# Side-chain replacements in a minibinder against a winged helix-turn-helix regulator

The site on this winged helix-turn-helix transcriptional regulator from Neotabrizicola shimadae poses a problem of mixed chemistry: aromatic and aliphatic side chains lie among charged ones. A binder must cover the nonpolar surface without burying an unpaired charge. The starting design was a 73-residue, three-helix minibinder.

Target sequence: METCEDPMPLDQIFMALGDPTRLAIVTRLLEGEATVAQLCAPFGLRQPTISRHLRVLEDAGLIVSGREATRRPRRLRPEAIAAISDWVEPFRKTWDGRFDLLEALADTDPESRKAGP

Starting binder: DDDDDDDDDALLAMLRLIARMRGNPDGRKTVKNTIENLAEMVEDLEKKGSPAAEDLRLLHEAFVIIYEFIENS

This is the structural model for those sequences.
Amino acid sequence: METCEDPMPLDQIFMALGDPTRLAIVTRLLEGEATVAQLCAPFGLRQPTISRHLRVLEDAGLIVSGREATRRPRRLRPEAIAAISDWVEPFRKTWDGRFDLLEALADTDPESRKAGP
Amino acid sequence: DDDDDDDDDALLAMLRLIARMRGNPDGRKTVKNTIENLAEMVEDLEKKGSPAAEDLRLLHEAFVIIYEFIENS
């Protein structure tokens, strides 16, 4: 089984996005690719700081580097947001349904679906 | 040994995320701060009329779902 085609590791993604600067970088990249230099100005940060954040995002699989050896624009992986949304969606249905379902469905035991630890 | 992998795999991934958040002393605070930051960024993009607002809103909702699961687990 190849894992490189699977959805991105959600735990690493959430840890990587747990920084306000990295969130802002991802938000900017949703609007289009950018070089390190282009990312520095909006955040008021120097290139080594931006480069460190980009490394964390790249290690989490959220961004990729462009092919230009000198400029090296970063780009959000086109499937990144959809993969995150798709992965959490089953928990949305289960969680929303549990609140309403506990009141409405007395003859269905929600905890039987989570039998085991 | 007949395991049902579908729902169990997704639940196990969520449980691993919760464990990593609890093992990180700032993990819960980090997720809460991230949700607040995303809400502001979504609002900013909506004011600009940016098409990126839709994707960022999806990301914000994902963090909310995760946070709710962490808080109620």

All structures were computed, and every verdict on binding rested on a predicted interface score rather than a measurement. Each step altered the parent, meaning the best design up to that point. Replacements always refer to the binder.

## Step 1: S50->R + F63->Q + I65->F

Loop residue S50 hydrogen-bonded to target E31. In helix 3, F63 contacted target F14 and L17, and I65 met target V88 and R92. The variant was a far poorer predicted binder and was dropped. No reliable pose emerged, but placing a polar amide against a nonpolar patch was one plausible cost.

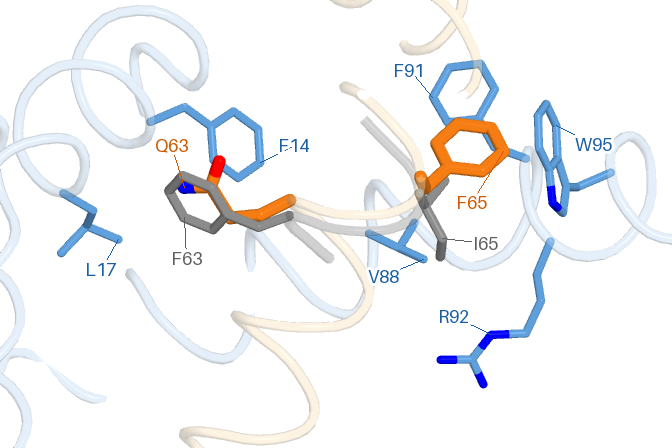
F63->Q + I65->F near target F14, L17, V88 and R92, with old side chains gray, new ones orange and target residues blue. Throughout, dashed lines are the polar contacts of just the one model drawn; the text follows the consensus of the predictions, so the two can differ.

## Step 2: A10->I + A52->M + E61->A

A10 in helix 1 touched target F91; in helix 3, A52 touched target L30 and E61 paired with target R92. Together the replacements were predicted to diminish binding sharply, so the parent stayed. The complex could not be modelled with confidence, leaving crowding and the lost salt bridge as possible causes.

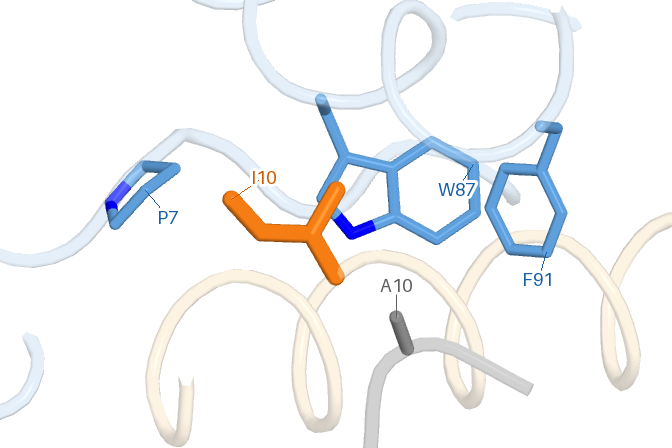
A10->I, laid onto the parent's pose, near target P7, W87 and F91.

## Step 3: S50->N + L56->F + F69->H

S50 bonded to target E31, while in helix 3, L56 lay against target T27 and L30, and F69 against target F91 and W95. The result was inferior by the score and was discarded. The binder shifted: N50 lacked the hydrogen bond, F56 met target V26, L30 and I81, and H69 moved to target F99. The displacement suggested a disturbed fit.

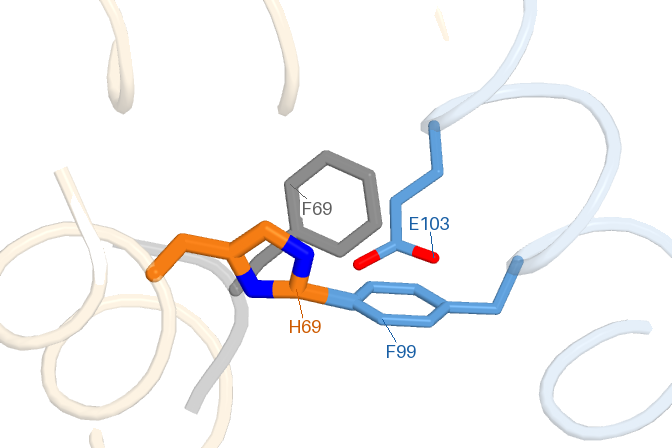
F69->H near target F99 and E103, with the old binder laid onto the new pose.

## Step 4: L38->I + F69->Y

L38 in helix 2 contacted target L23, and F69 contacted target F91 and W95. Predicted binding was essentially unchanged, and the parent was kept. I38 still reached target L23 and Y69 retained target F91, as might be expected of conservative replacements.

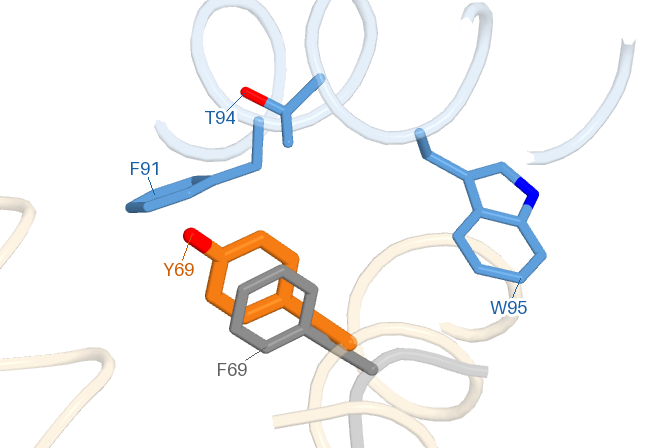
F69->Y beside target F91, T94 and W95.

## Step 5: A10->R + M21->F

In helix 1, A10 rested on target F91 and M21 on target M15. This pair gave a better predicted binder, which became the parent. R10 hydrogen-bonded to the backbone of target W87 and lay along target P90 and F91, while F21 covered target F14 as well as M15. Either gain could have been responsible.

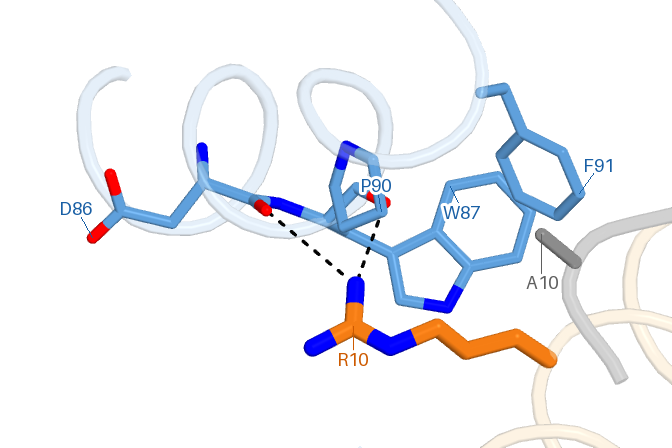
A10->R among target D86, W87, P90 and F91.

## Step 6: R20->M + L45->V + F63->I + E68->A

R20 in helix 1 formed a salt bridge with target D11, and F63 spanned target F14 and L17. L45 in helix 2 grazed target T27 and E31, and E68 in helix 3 grazed target W95. The set was predicted to diminish binding and was not kept. M20 could not pair with the aspartate, I63 missed target L17, and R10 lost its backbone bond, all plausible penalties.

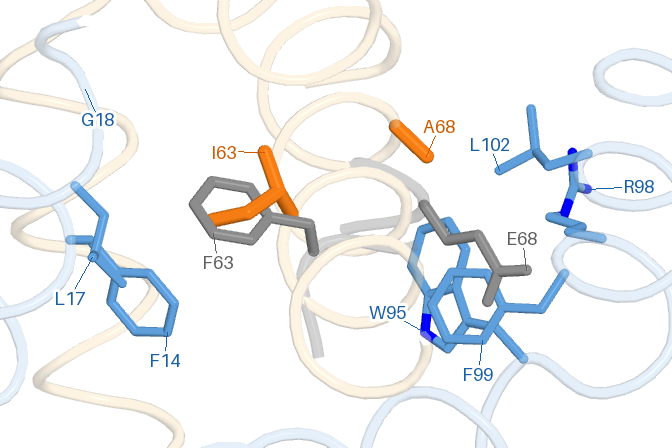
F63->I + E68->A with target F14, L17, W95, F99 and L102.

## Step 7: N24->Q + K48->R + I66->V

Loop residue N24 brushed target M15, K48 in helix 2 had no stable partner in this parent, and I66 in helix 3 touched target F14. Superior by the score, the variant was carried forward. Q24 settled against target M15, R48 made a salt bridge with target E31, and V66 kept its contact. Longer reach at 24 and 48 may have helped.

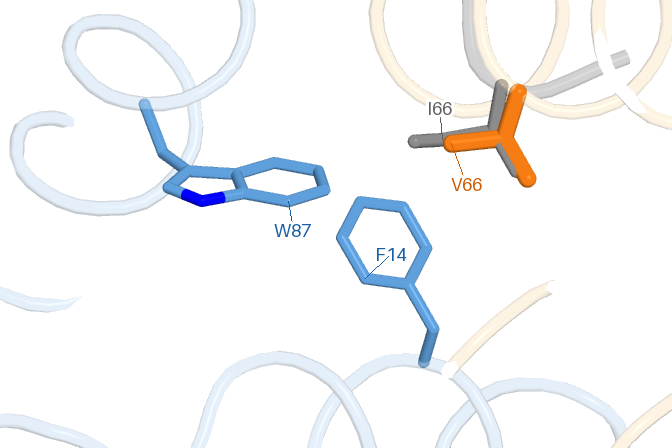
I66->V next to target F14 and W87.

## Step 8: A13->Y + D55->I

A13 in helix 1 faced target W87, and D55 in helix 3 faced target L30 and I81. A poorer predicted binder resulted, so the parent stood. Both new residues kept the same partners, and the contacts did not explain the decline.

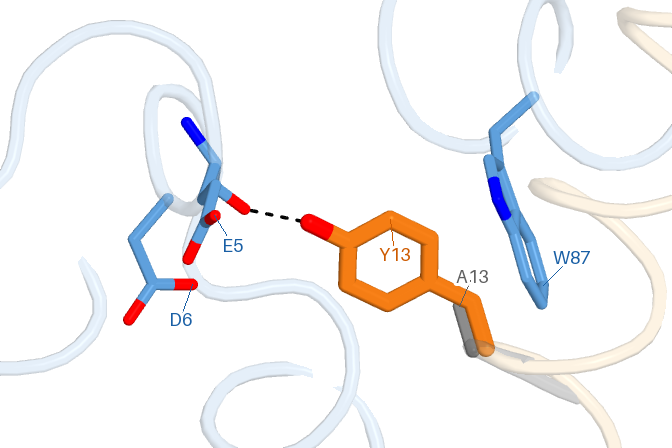
A13->Y near target E5, D6 and W87, with the old binder laid onto the new pose.

## Step 9: L45->I + A52->S + E68->R

L45 lightly touched target T27 and E31, A52 sat on target L30, and E68 on target W95. The variant was greatly inferior by the score and was set aside. Its placement was uncertain, so no cause could be assigned, although, as in step 2, the small nonpolar residue at 52 had been replaced.

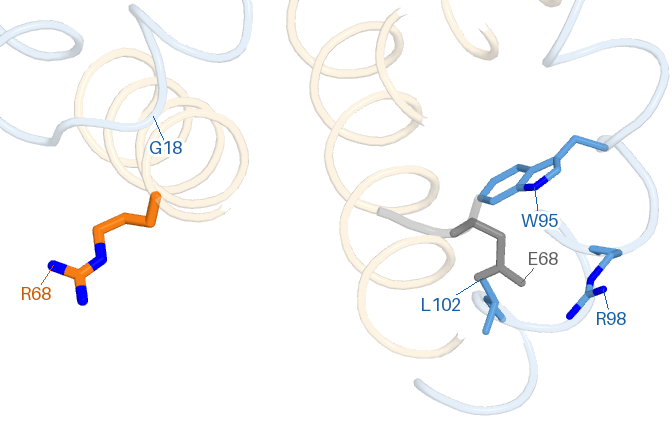
E68->R, laid onto the parent's pose, near target W95, R98 and L102.

## Step 10: L59->I + I65->V + E68->W

In helix 3, L59 contacted target L17 and I84, I65 target V88 and R92, and E68 target W95. The score hardly moved, and the parent remained. I59 made only glancing contacts, V65 met target W87 and F91, and W68 lay on target W95. Gains and losses may have cancelled.

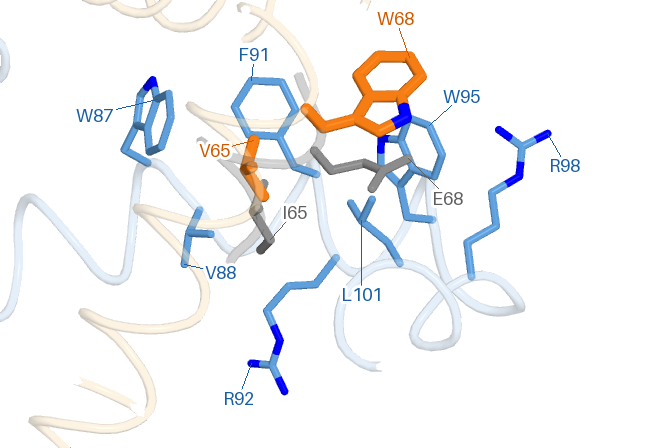
I65->V + E68->W with target W87, V88, F91, R92 and W95.

## Step 11: M41->I + D55->Y + I65->V

M41 in helix 2 touched target L23 and A24, D55 target L30 and I81, and I65 target V88 and R92. The combination was predicted to boost binding and was adopted. I41 switched to target T27, Y55 added target P78, and V65 kept both partners. A ring may have covered the nonpolar surface better than aspartate, though its effect was not isolated.

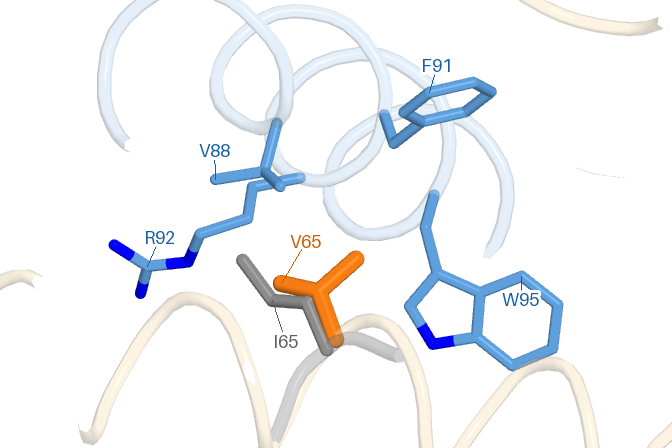
I65->V beside target V88, F91, R92 and W95.

## Step 12: T30->I + T34->Q + L45->Q + V65->Q

In helix 2, T30 and T34 lay over target G18, and L45 against target T27. V65 contacted target V88 and R92. This much poorer predicted binder was rejected. I30 and Q34 still met target G18, but the pose moved, Q65 went to target F91 and W95, and S50 lost its hydrogen bond. Extra bulk over the glycine, or amides at nonpolar contacts, may have displaced the binder.

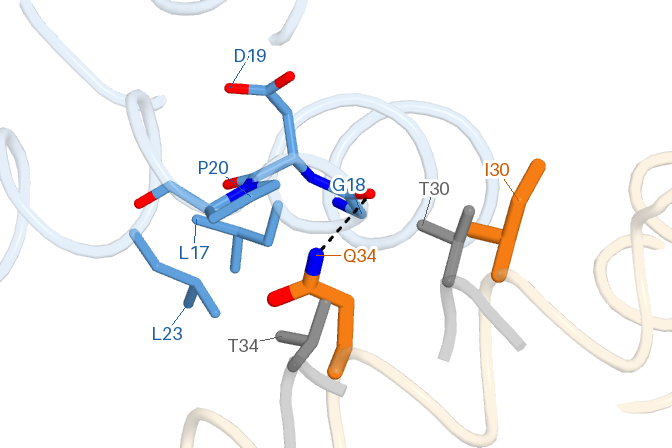
T34->Q + T30->I around target G18, P20 and L23.

## Step 13: L12->E + R48->K + Y55->D + F69->H

L12 in helix 1 had no lasting contact, R48 paired with target E31, Y55 covered target L30, P78 and I81, and F69 touched target F91. These replacements were predicted to diminish binding greatly, and none was retained. In a shifted pose, K48 kept the salt bridge, D55 bonded to target S85 but left L30 and P78, and H69 again moved to target F99. Lost aromatic packing was a likely contributor.

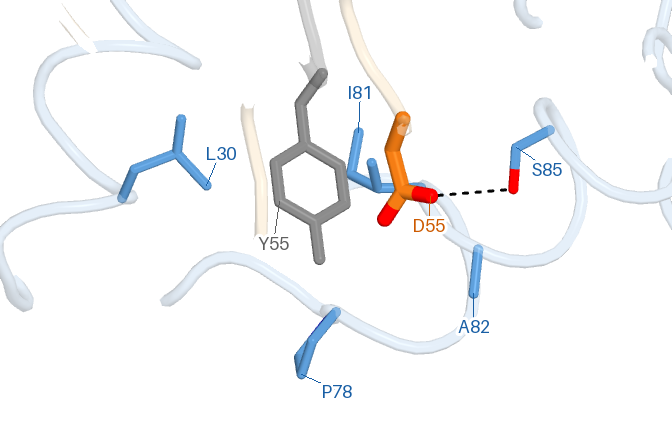
Y55->D with target L30, P78, I81 and S85.

## Step 14: L11->Y + L17->M + Q24->S

In helix 1, L11 skimmed target F91 and L17 touched target D11 and F14; Q24 lay on target M15. The variant proved inferior by the score, leaving the parent in place. Y11 engaged target F91 and M17 added target L10, but S24 made no stable contact, a loss that may have outweighed those additions.

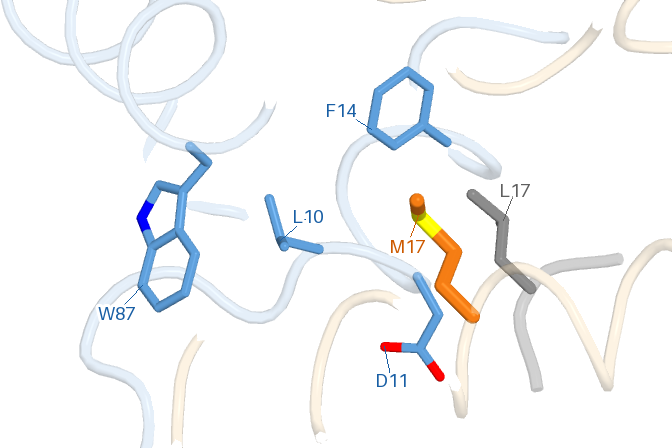
L17->M among target L10, D11, F14 and W87.

## Step 15: D6->L + A13->Q + M14->F + L56->I

In helix 1, D6 had no regular partner, A13 grazed target W87, and M14 contacted target W87 and F91. L56 touched target L30. The variant was a better predicted binder and became the parent. L6 stayed off the target, Q13 engaged target W87, F14 met target W87 and F91, and I56 reached target T27 as well as L30. Fuller packing at both ends of the site probably contributed.

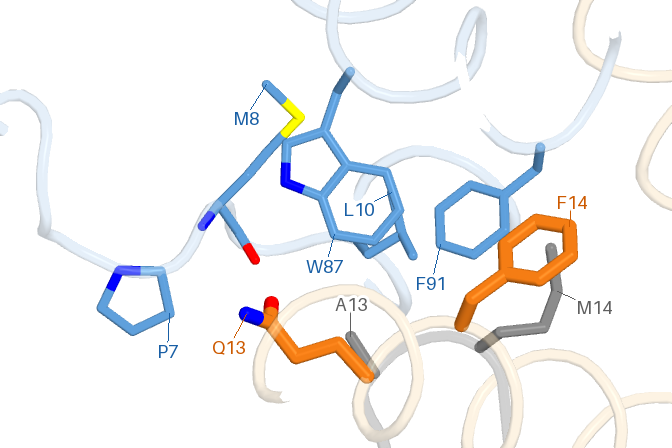
M14->F + A13->Q near target L10, W87 and F91.

## Step 16: D5->L + E68->N + F69->A

D5, in the N-terminal loop, lacked a steady contact; E68 brushed target W95, and F69 met target F91 and W95. Predicted binding stayed about level, so the parent was retained. L5 found target P90, N68 remained marginal, and A69 kept only target W95. Either the ring was dispensable or the new leucine compensated.

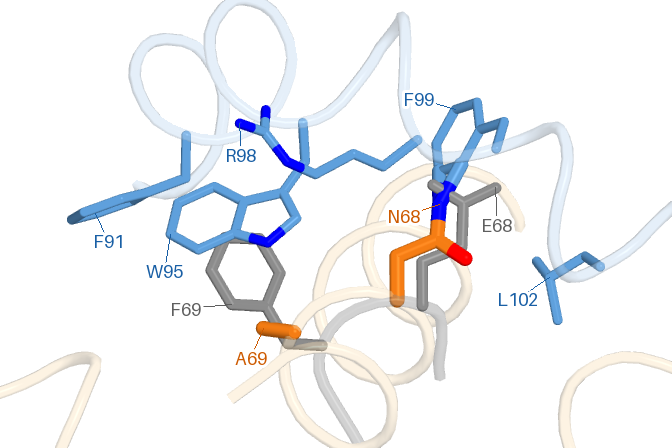
F69->A + E68->N beside target F91, W95 and R98.

## Step 17: L11->M + I56->T + F63->M

L11 contacted target F91, I56 target T27 and L30, and F63 target F14 and L17. The variant was far inferior by the score and was abandoned. M11 kept its partner, but T56 lost target L30 and M63 lost target L17, suggesting that helix 3 filled the surface less well.

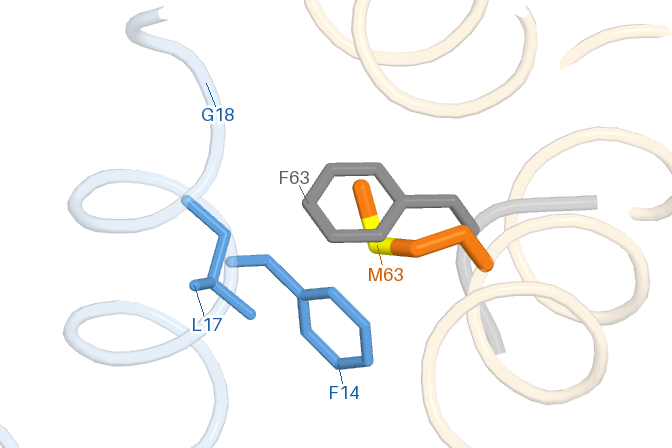
F63->M near target F14, L17 and G18.

## Step 18: Q24->T + I56->A + F63->M

Q24 lightly touched target M15, I56 spanned target T27 and L30, and F63 spanned target F14 and L17. The changes were predicted to diminish binding severely, and the parent stood. T24 had no steady partner, A56 scarcely reached target L30, and M63 again missed target L17. Because 56 and 63 changed together both times, their effects could not be separated.

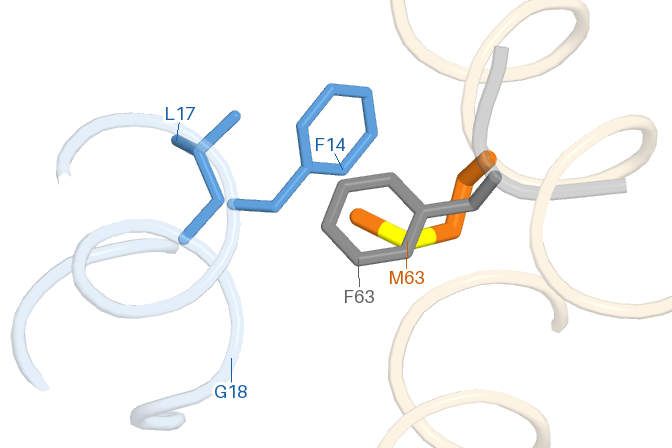
F63->M with target F14, L17 and G18.

## The resulting design

The best design came from step 15 and also carried the replacements of steps 5, 7 and 11. It was a far better predicted binder than the start, with a confidently modelled interface.

Final binder: DDDDDLDDDRLLQFLRLIARFRGQPDGRKTVKNTIENLAEIVEDLEKRGSPAAEYIRLLHEAFVVVYEFIENS

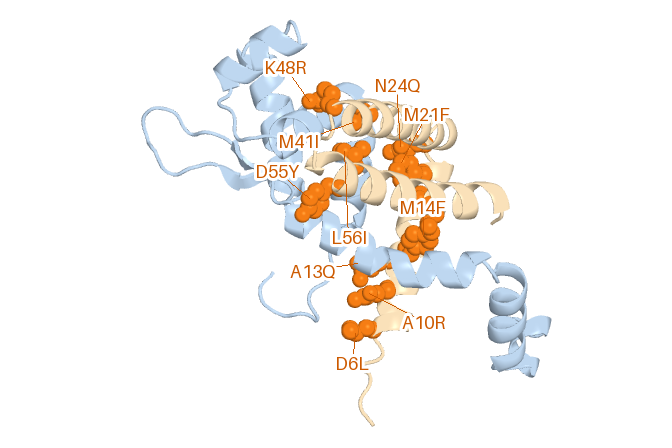
The whole final complex, with the target pale blue, the binder pale orange and side chains that differ from the start as orange spheres.

## What the predictions favored

The predictions favored broad nonpolar coverage, although grouped replacements left each assignment an inference. Binder F21 and F63 supplied rings for target F14, M15 and L17. Binder R10, Q13 and F14 covered target W87 and F91, with aliphatic V65 against target V88, F91 and R92. Around target T27, L30 and I81, the preferred binder residues were a small A52, an aromatic Y55 and branched aliphatics at 41, 45 and 56. At the edges, binder R20 paired with target D11, and binder R48 and S50 with target E31.

The changes to avoid were those that recurred in poorer predicted binders: removing the ring at 63, replacing A52 or L45, shortening Q24, putting a small or aromatic residue at 56, and placing histidine at 69. Phenylalanine or glutamine at 65, and added bulk over target G18, also appeared only in disfavored combinations.